# Side-chain swaps in an antibody Fv against a SpoVT-AbrB domain-containing protein

The target, a bacterial SpoVT-AbrB domain-containing protein: MELINRTHQRSRKGESTVSVTIKGVITISKVAALTLGLKSGDEVAFYQDEKASADWYLKKEKGVKLRQNSAGGMLCNCASVARSLLKSIDKSEKANMMLATEPIEGGFYAIITRAAK

The starting Fv, numbered sequentially along each chain: VH: EVQLQESGPSLVKPSQTLSLTCSVTGDSISDNLWSWIRKFPGNKLEYMGYIFDEDYVFYHPSLKSRISITRDTSKNQHYLQLSSVTTEDTATYYCANGSLEYWGEGTLVTVSA VL: DIVLTQSPATLSVTPGDSVSLSCRASQSVEDNLHWYQQKSHESPRLLIKYADTLESGIPSRFSGSGSGTDFTLSINSVETEDFGMYFCQQDDTQLDTFGGGTKLEIK

Computed backbone of the complex, before any changes:
Amino acid sequence: MELINRTHQRSRKGESTVSVTIKGVITISKVAALTLGLKSGDEVAFYQDEKASADWYLKKEKGVKLRQNSAGGMLCNCASVARSLLKSIDKSEKANMMLATEPIEGGFYAIITRAAK
Amino acid sequence: EVQLQESGPSLVKPSQTLSLTCSVTGDSISDNLWSWIRKFPGNKLEYMGYIFDEDYVFYHPSLKSRISITRDTSKNQHYLQLSSVTTEDTATYYCANGSLEYWGEGTLVTVSA
Amino acid sequence: DIVLTQSPATLSVTPGDSVSLSCRASQSVEDNLHWYQQKSHESPRLLIKYADTLESGIPSRFSGSGSGTDFTLSINSVETEDFGMYFCQQDDTQLDTFGGGTKLEIK
Repeated sequence: MELINRTHQRSRKGESTVSVTIKGVITISKVAALTLGLKSGDEVAFYQDEKASADWYLKKEKGVKLRQNSAGGMLCNCASVARSLLKSIDKSEKANMMLATEPIEGGFYAIITRAAK
Repeated sequence: EVQLQESGPSLVKPSQTLSLTCSVTGDSISDNLWSWIRKFPGNKLEYMGYIFDEDYVFYHPSLKSRISITRDTSKNQHYLQLSSVTTEDTATYYCANGSLEYWGEGTLVTVSA
Repeated sequence: DIVLTQSPATLSVTPGDSVSLSCRASQSVEDNLHWYQQKSHESPRLLIKYADTLESGIPSRFSGSGSGTDFTLSINSVETEDFGMYFCQQDDTQLDTFGGGTKLEIK
């Protein structure tokens, strides 16, 4: 019998997340990076739904270049994306969001903006 | 509500290192951007840089050789160090958040022999 | 560096006057232009963000307009507490810059 203690499992380091800041610093958690198969030097693109401006997606494809941070996640800077996302959800400084672990058709991973912190 | 307070010596001799502390209450400094700004005599404001974390900082290009912005998350503080100061570094120093919505009270630092 | 040029440098008015302060950027900053008030011995106070959005708690006599390179802060019917320095600030790039300020003083 294999049992995993889930009692204390709920940290930002243990979750699939994306964060953005007003200065364009964007982080992708280690869990999210592993899920998407991202490595340092890989690129990602950010998509916004034209008809639902708060709906954002992340896709592994040519776009913004990533580097690995000390926590094992990914980091990039893209002020245009970060600011558009923050404006679309009425945030002024930052947003911390869950990232879907399963893509929709086309390889798009939803950025869960409704519960942004 | 987020509150910021600068502290450190008000007088520094030329060639020494200026060291200031920003203490933050009302929010954690983790996962937030924190800025340093200074105001010179004559009302000129200069953005000095910001810290996100140990992996990401930004410095004003003219200060890059002399500036260090660091943090201690256990104390909820971030720090400014400016080395090799001259009288031209005399200014009121402010810490602020990333969007510059919340500012500390400011601390006047005079560089004089 | 993006240079912000504020004019006039000093504006002398009587309470009740309506005024406009100008800020011009050396290149487009889109709507990433913000306005601050600073009174003697105080830290800057955010008035207007993103060119035209009034910050919470700021009186409605303040308003902002413009985009790209030309921006205006307007004060409808200046009150005695409004005298002081006004700065524009841009954060379109990683290096924020500030205008040289406009001093609003009593005539």

Every structure and binding outcome here is a computer prediction, and none has been measured in the laboratory.

## Heavy CDR2 and the surrounding loops

The first variant puts phenylalanine in place of heavy Tyr50, and the modelled interaction gets stronger. The tyrosine rests against target Lys23, while the phenylalanine reaches both Lys23 and Val25. Shedding the hydroxyl may help the ring settle against the nonpolar valine. This variant becomes the baseline, the best design so far, on which further swaps are made.

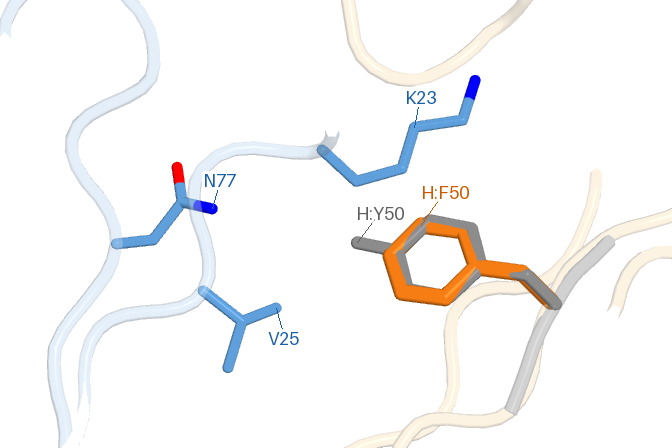
Phenylalanine (orange) in place of heavy Tyr50 (gray), with target Lys23, Val25 and Asn77 in blue. Only one of the repeated predictions is pictured each time, with dashes for its possible hydrogen bonds; some don't hold up in repeat predictions, and the text doesn't count them.

Proline in place of heavy Gly98, leucine in place of light Asp31 and asparagine in place of light Asp91 together give a poorer predicted binder. Proline, which has no backbone NH, touches target Glu93 but loses glycine's hydrogen bond to it. Leucine gives up a salt bridge to target Lys87, while asparagine keeps the backbone hydrogen bond to target Arg83. Heavy Asn32 also lets go of target Lys94, and light Tyr50 of Lys87. No single swap can be blamed, and all are dropped.

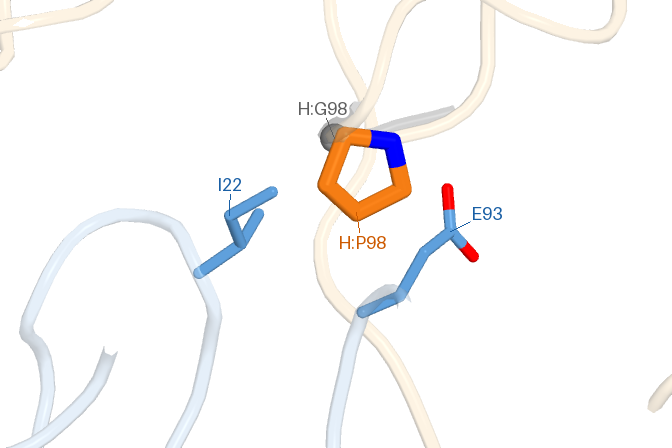
Proline in place of heavy Gly98, with target Ile22 and Glu93.

With glycine in place of heavy Tyr56, the modelled interaction weakens. The ring lies across target Val25, Leu75 and Asn77, whereas glycine only grazes Leu75. A new contact between heavy Tyr47 and target Lys23 apparently cannot make up for the uncovered surface, so Tyr56 stays.

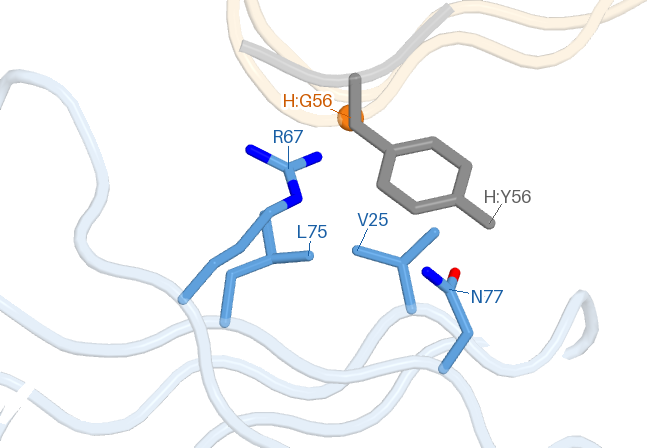
Glycine in place of heavy Tyr56, with target Val25, Arg67, Leu75 and Asn77.

Aspartate in place of heavy Phe52 makes a far poorer predicted binder. Phenylalanine covers Thr21, Val25 and Thr27 on the target's strands, and with aspartate the Fv cannot be placed reliably. Burying a small, charged group against this uncharged patch is probably costly.

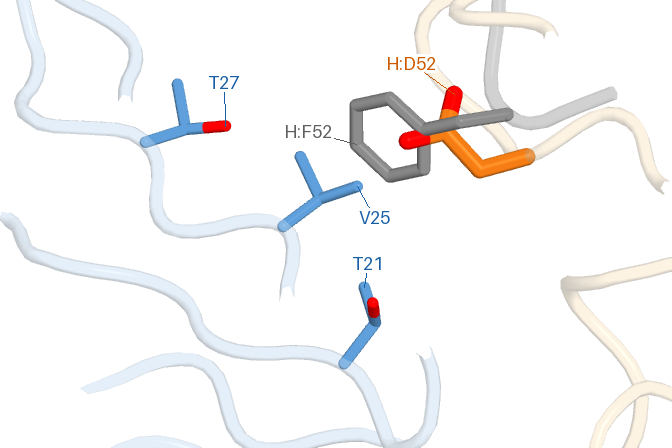
Aspartate in place of heavy Phe52, with target Thr21, Val25 and Thr27.

The next variant has histidine in place of heavy Tyr56, lysine in place of heavy Ser99 and glutamate in place of light Asp91. Its modelled interaction is much weaker. The original residues meet the target at the Val25 patch, Glu93 and Arg83, respectively. The variant has no dependable arrangement on the target, so the three effects cannot be separated.

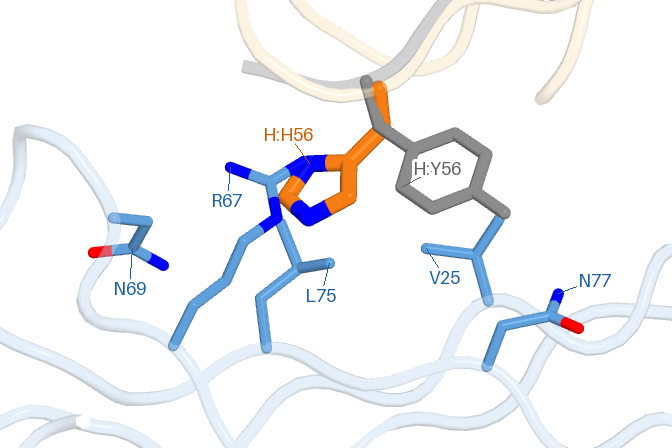
Histidine in place of heavy Tyr56, overlaid on the baseline's pose, with target Val25, Leu75 and Asn77.

Combining arginine in place of heavy Leu33, phenylalanine in place of light Tyr50 and threonine in place of light Asp92 yields a much poorer predicted binder. In the baseline, Leu33 sits against target Thr21 and Lys23, light Tyr50 leans on target Lys87, and Asp92 brushes target Arg83. The variant's placement is uncertain. Arginine could be repelled by Lys23, though that swap is not tested alone. The baseline still carries only heavy Phe50.

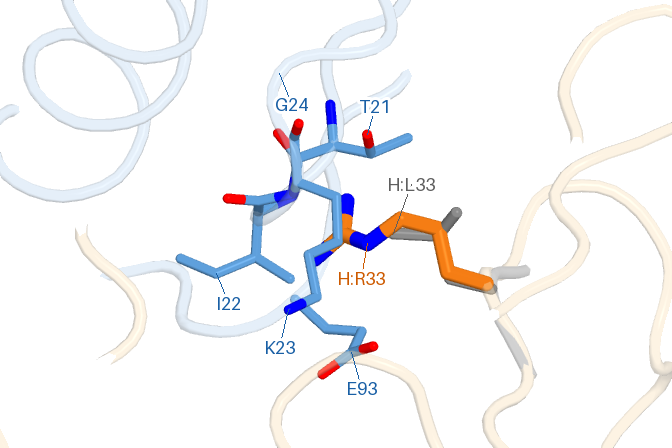
Arginine in place of heavy Leu33, overlaid on the baseline's pose, with target Thr21, Lys23 and Glu93.

## Heavy-chain residues facing target Glu93 and Lys23

Histidine in place of heavy Ser99, on its own, weakens the modelled interaction sharply. Serine hydrogen-bonds to target Glu93 through both its backbone and its hydroxyl. With histidine, no convincing complex emerges, perhaps because the ring is too bulky for this spot.

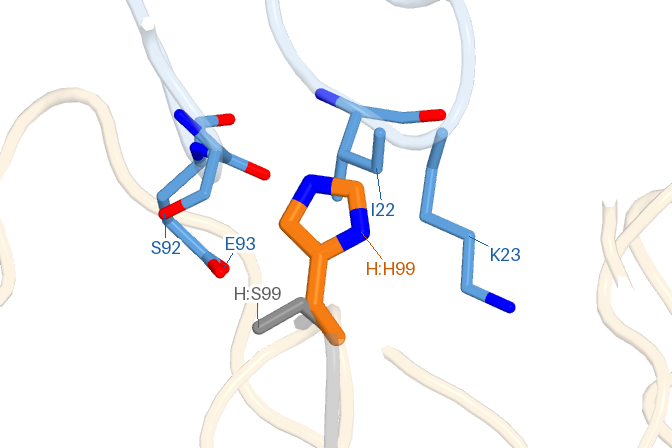
Histidine in place of heavy Ser99, overlaid on the baseline's pose, with target Ile22, Ser92 and Glu93.

Asparagine in place of heavy Ser99 gives a poorer predicted binder, though the drop is smaller. It keeps the backbone bond to target Glu93, but its side chain now bonds to the backbone and side chain of target Ser92. These new bonds seem not to repay the loss of a hydroxyl paired with a charged carboxylate. Ser99 stays.

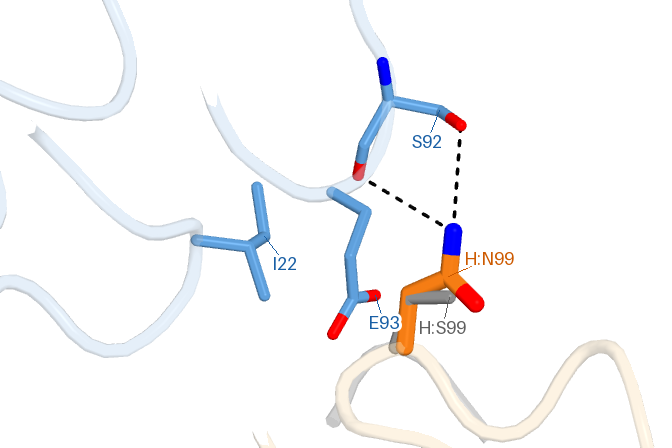
Asparagine in place of heavy Ser99, with target Ile22, Ser92 and Glu93.

With isoleucine in place of heavy Leu33, tyrosine back in place of heavy Phe50 and glutamate in place of light Thr53, the modelled interaction gets stronger. Isoleucine meets target Thr21 and Lys23, as leucine does. Tyr50 keeps Lys23 but loses Val25, and neither residue at light 53 makes a lasting target contact. Heavy Asp31 and Asn32 lose their hydrogen bonds to target Lys94. The contacts do not explain the gain, and no one swap can take the credit. All three enter the new baseline.

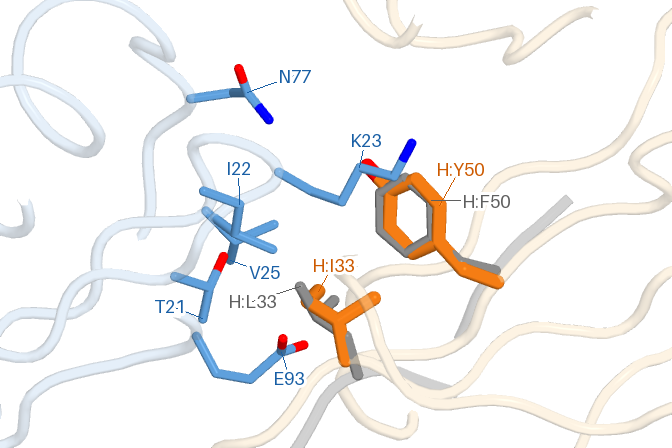
Isoleucine in place of heavy Leu33 and tyrosine in place of heavy Phe50, with target Thr21, Lys23 and Val25.

A variant with tryptophan in place of heavy Ser99 is a far poorer predicted binder. The hydroxyl that bonds to target Glu93 is gone, and the Fv finds no reliable position. Asparagine, histidine and tryptophan all exceed serine in size, which suggests that this site suits a small hydrogen-bond donor.

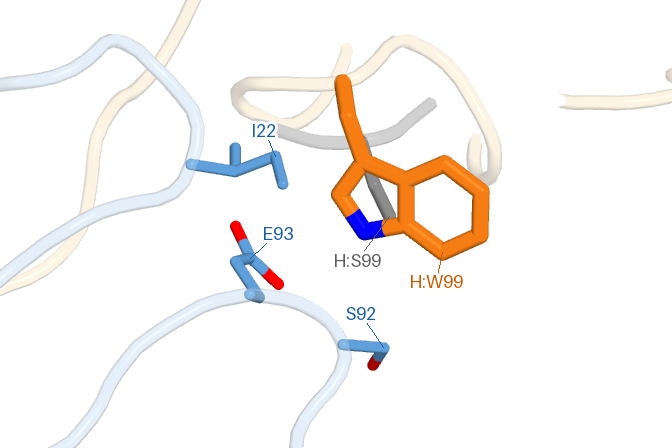
Tryptophan in place of heavy Ser99, with target Ile22, Ser92 and Glu93.

## Polar contacts around target Ser70, Arg83 and Glu93

The modelled interaction becomes much weaker with glycine in place of heavy Asp55. Aspartate nestles against target Asn69 and Ser70 and hydrogen-bonds to the backbone and side chain of Ser70. Glycine retains only the bond from its own backbone to target Arg67, so the side chain's hold on Ser70 probably matters a great deal.

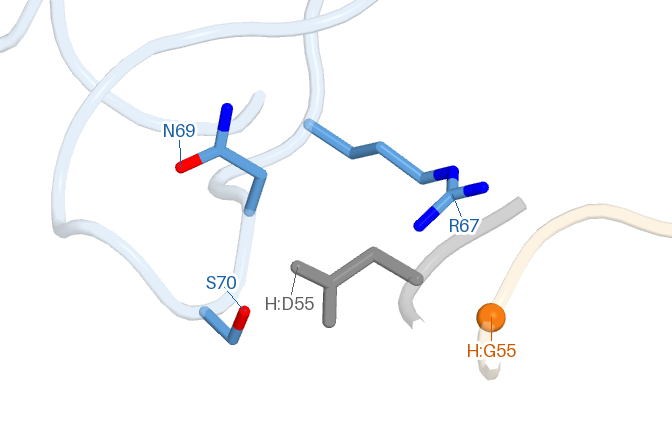
Glycine in place of heavy Asp55, with target Arg67, Asn69 and Ser70.

Asparagine in place of light Asp92 leaves the modelled interaction essentially unchanged. Either residue only skims target Arg83, so the charge here seems to contribute little. The baseline keeps aspartate.

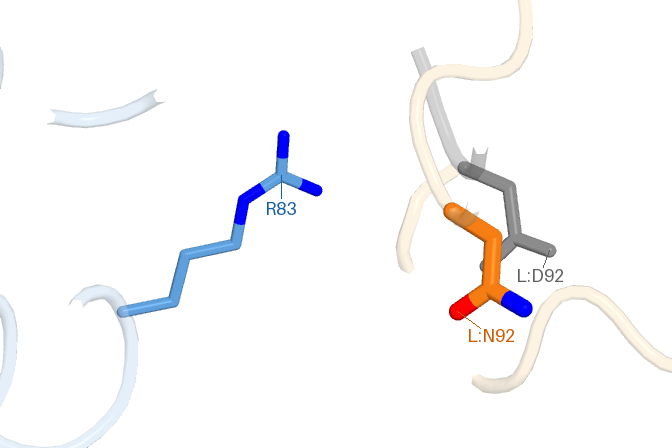
Asparagine in place of light Asp92, with target Arg83.

Putting histidine in place of heavy Asn97 produces a poorer predicted binder. Both touch target Glu93, but only asparagine hydrogen-bonds to it. Heavy Ser99 gains a contact with target Ile22, yet the amide's bond appears to be worth more.

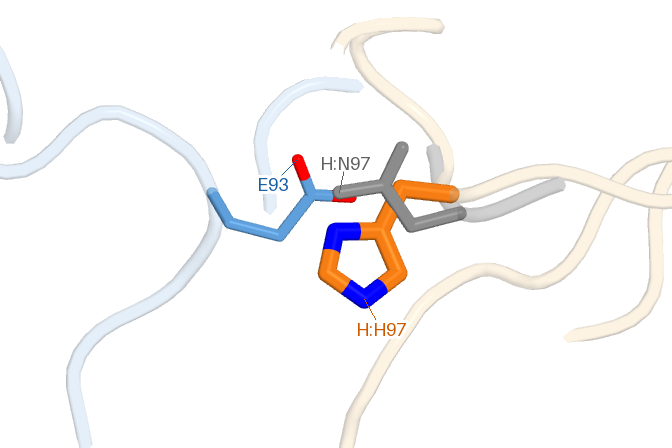
Histidine in place of heavy Asn97, with target Glu93.

Leucine in place of heavy Asp55 makes the modelled interaction far weaker. Leucine is roughly aspartate's size but cannot accept hydrogen bonds from target Ser70, and the complex is no longer predicted with confidence. Taken with the glycine variant, this points to a need for polar groups that bulk cannot meet.

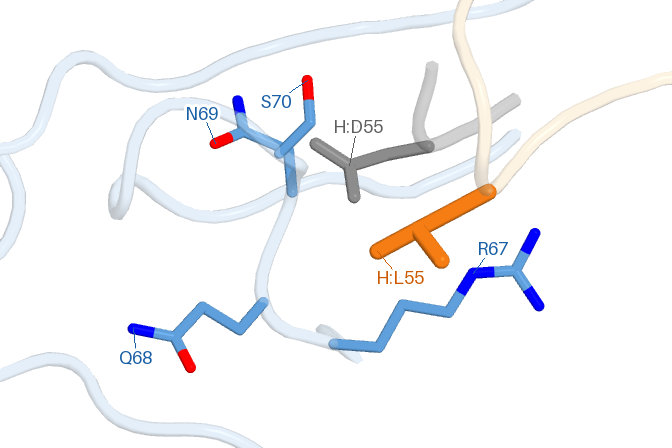
Leucine in place of heavy Asp55, with target Arg67, Gln68, Asn69 and Ser70.

With aspartate in place of heavy Glu101, predicted binding is about the same. Glutamate makes only glancing contact with target Ser92. Aspartate lies near the like charge of target Glu93, with no evident penalty. The swap is not carried forward.

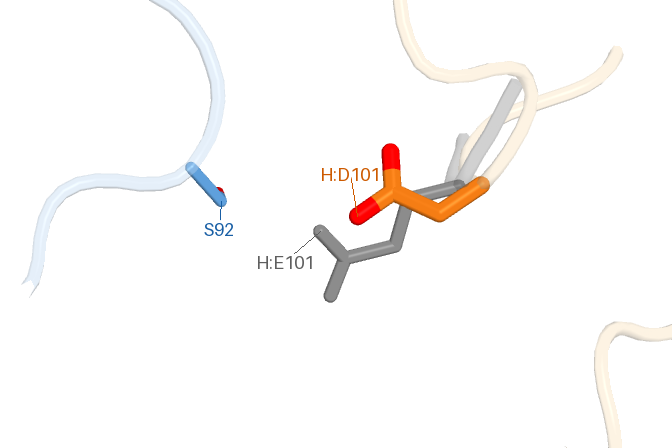
Aspartate in place of heavy Glu101, with target Ser92.

## The target surface from Ile22 to Val25

Lysine in place of heavy Tyr56 results in a much poorer predicted binder. In this baseline, tyrosine covers target Val25, Leu75 and Asn77 and also hydrogen-bonds to Asn77. Lysine reaches only Val25, the Fv shifts, and light Gln94 loses its bond to the backbone of target Lys23. Like glycine, lysine lacks the broad ring that seems to suit this patch, and its charge may add a further cost.

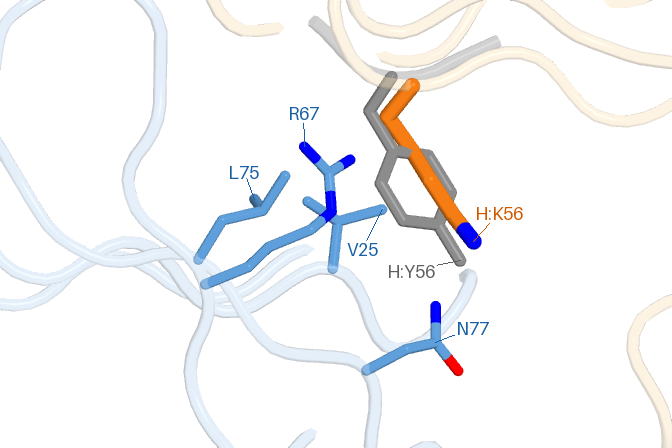
Lysine in place of heavy Tyr56, with target Val25, Arg67, Leu75 and Asn77.

When histidine stands in place of light Asp96, the modelled interaction weakens greatly. Aspartate forms a salt bridge with target Lys23, which histidine cannot reproduce, and the variant has no trustworthy placement. The lysine probably needs an acidic partner here.

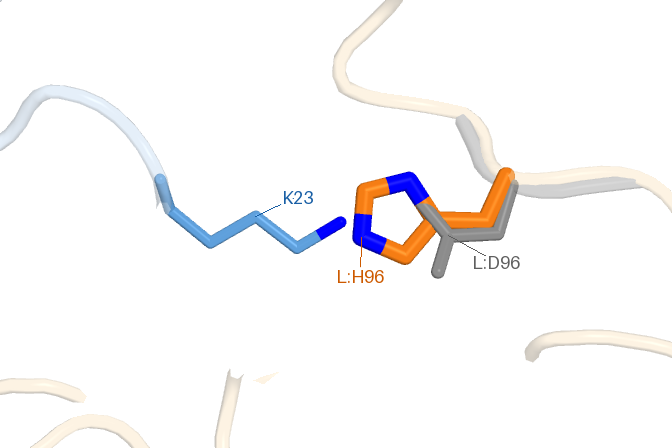
Histidine in place of light Asp96, overlaid on the baseline's pose, with target Lys23.

Lysine in place of light Tyr50 gives a better predicted binder. In this baseline the tyrosine just brushes target Ile22, and the lysine has no persistent target contact. The ring appears dispensable, but the contacts leave the gain unexplained. The swap is kept.

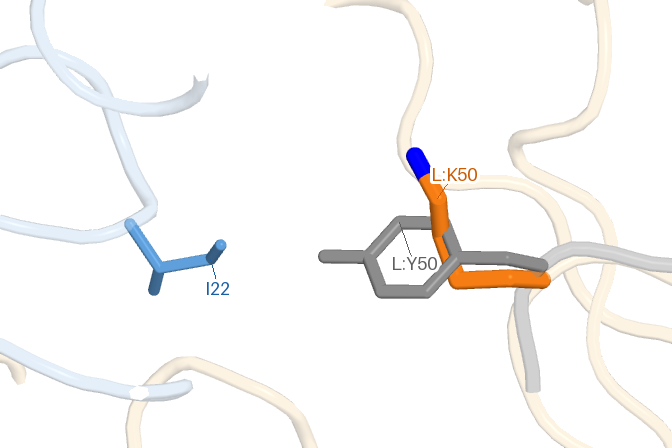
Lysine in place of light Tyr50, with target Ile22.

## What the predictions favor on this surface

This last variant is the best overall, a far better predicted binder than the starting Fv, with a confidently modelled interface. It differs from the start by heavy Ile33, light Lys50 and light Glu53, since heavy position 50 has returned to tyrosine.

Its sequence is: VH: EVQLQESGPSLVKPSQTLSLTCSVTGDSISDNIWSWIRKFPGNKLEYMGYIFDEDYVFYHPSLKSRISITRDTSKNQHYLQLSSVTTEDTATYYCANGSLEYWGEGTLVTVSA VL: DIVLTQSPATLSVTPGDSVSLSCRASQSVEDNLHWYQQKSHESPRLLIKKADELESGIPSRFSGSGSGTDFTLSINSVETEDFGMYFCQQDDTQLDTFGGGTKLEIK

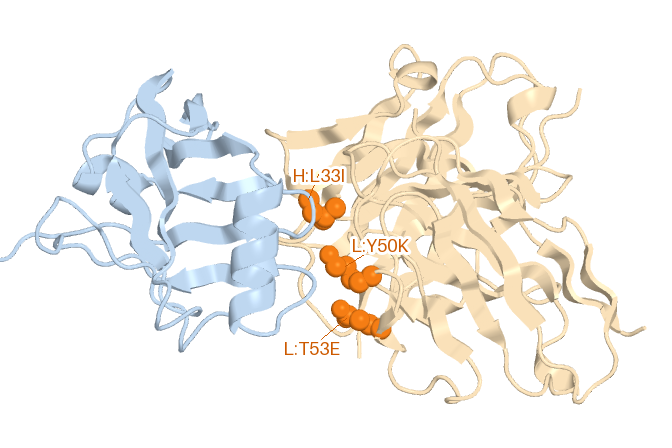
The final complex, with the target in pale blue, the Fv in pale orange and the side chains that differ from the start as orange spheres.

The predictions favor aromatic rings over the target's strands: heavy Phe52 on Thr21, Val25 and Thr27, and heavy Tyr56 on Val25, Leu75 and Asn77. Target Lys23 is best met by an acid at light 96, with a branched nonpolar residue at heavy 33 and an aromatic ring at heavy 50 alongside.

The target's loops call for compact hydrogen-bonding partners: heavy Asp55 for Ser70, and heavy Asn97, Gly98 and Ser99 for Glu93. Light Asp91 pairs with target Arg83 in the best design, although neither it nor heavy Gly98 is varied alone. Light 92 and heavy 101 tolerate the conservative swaps tried, and light 50 and 53 are worth exploring, since the gains involve changes there despite little direct contact.

The predictions argue against replacing the rings at heavy 52 and 56 with small or charged residues, enlarging heavy 97 or 99, and removing the carboxylates at heavy 55 and light 96.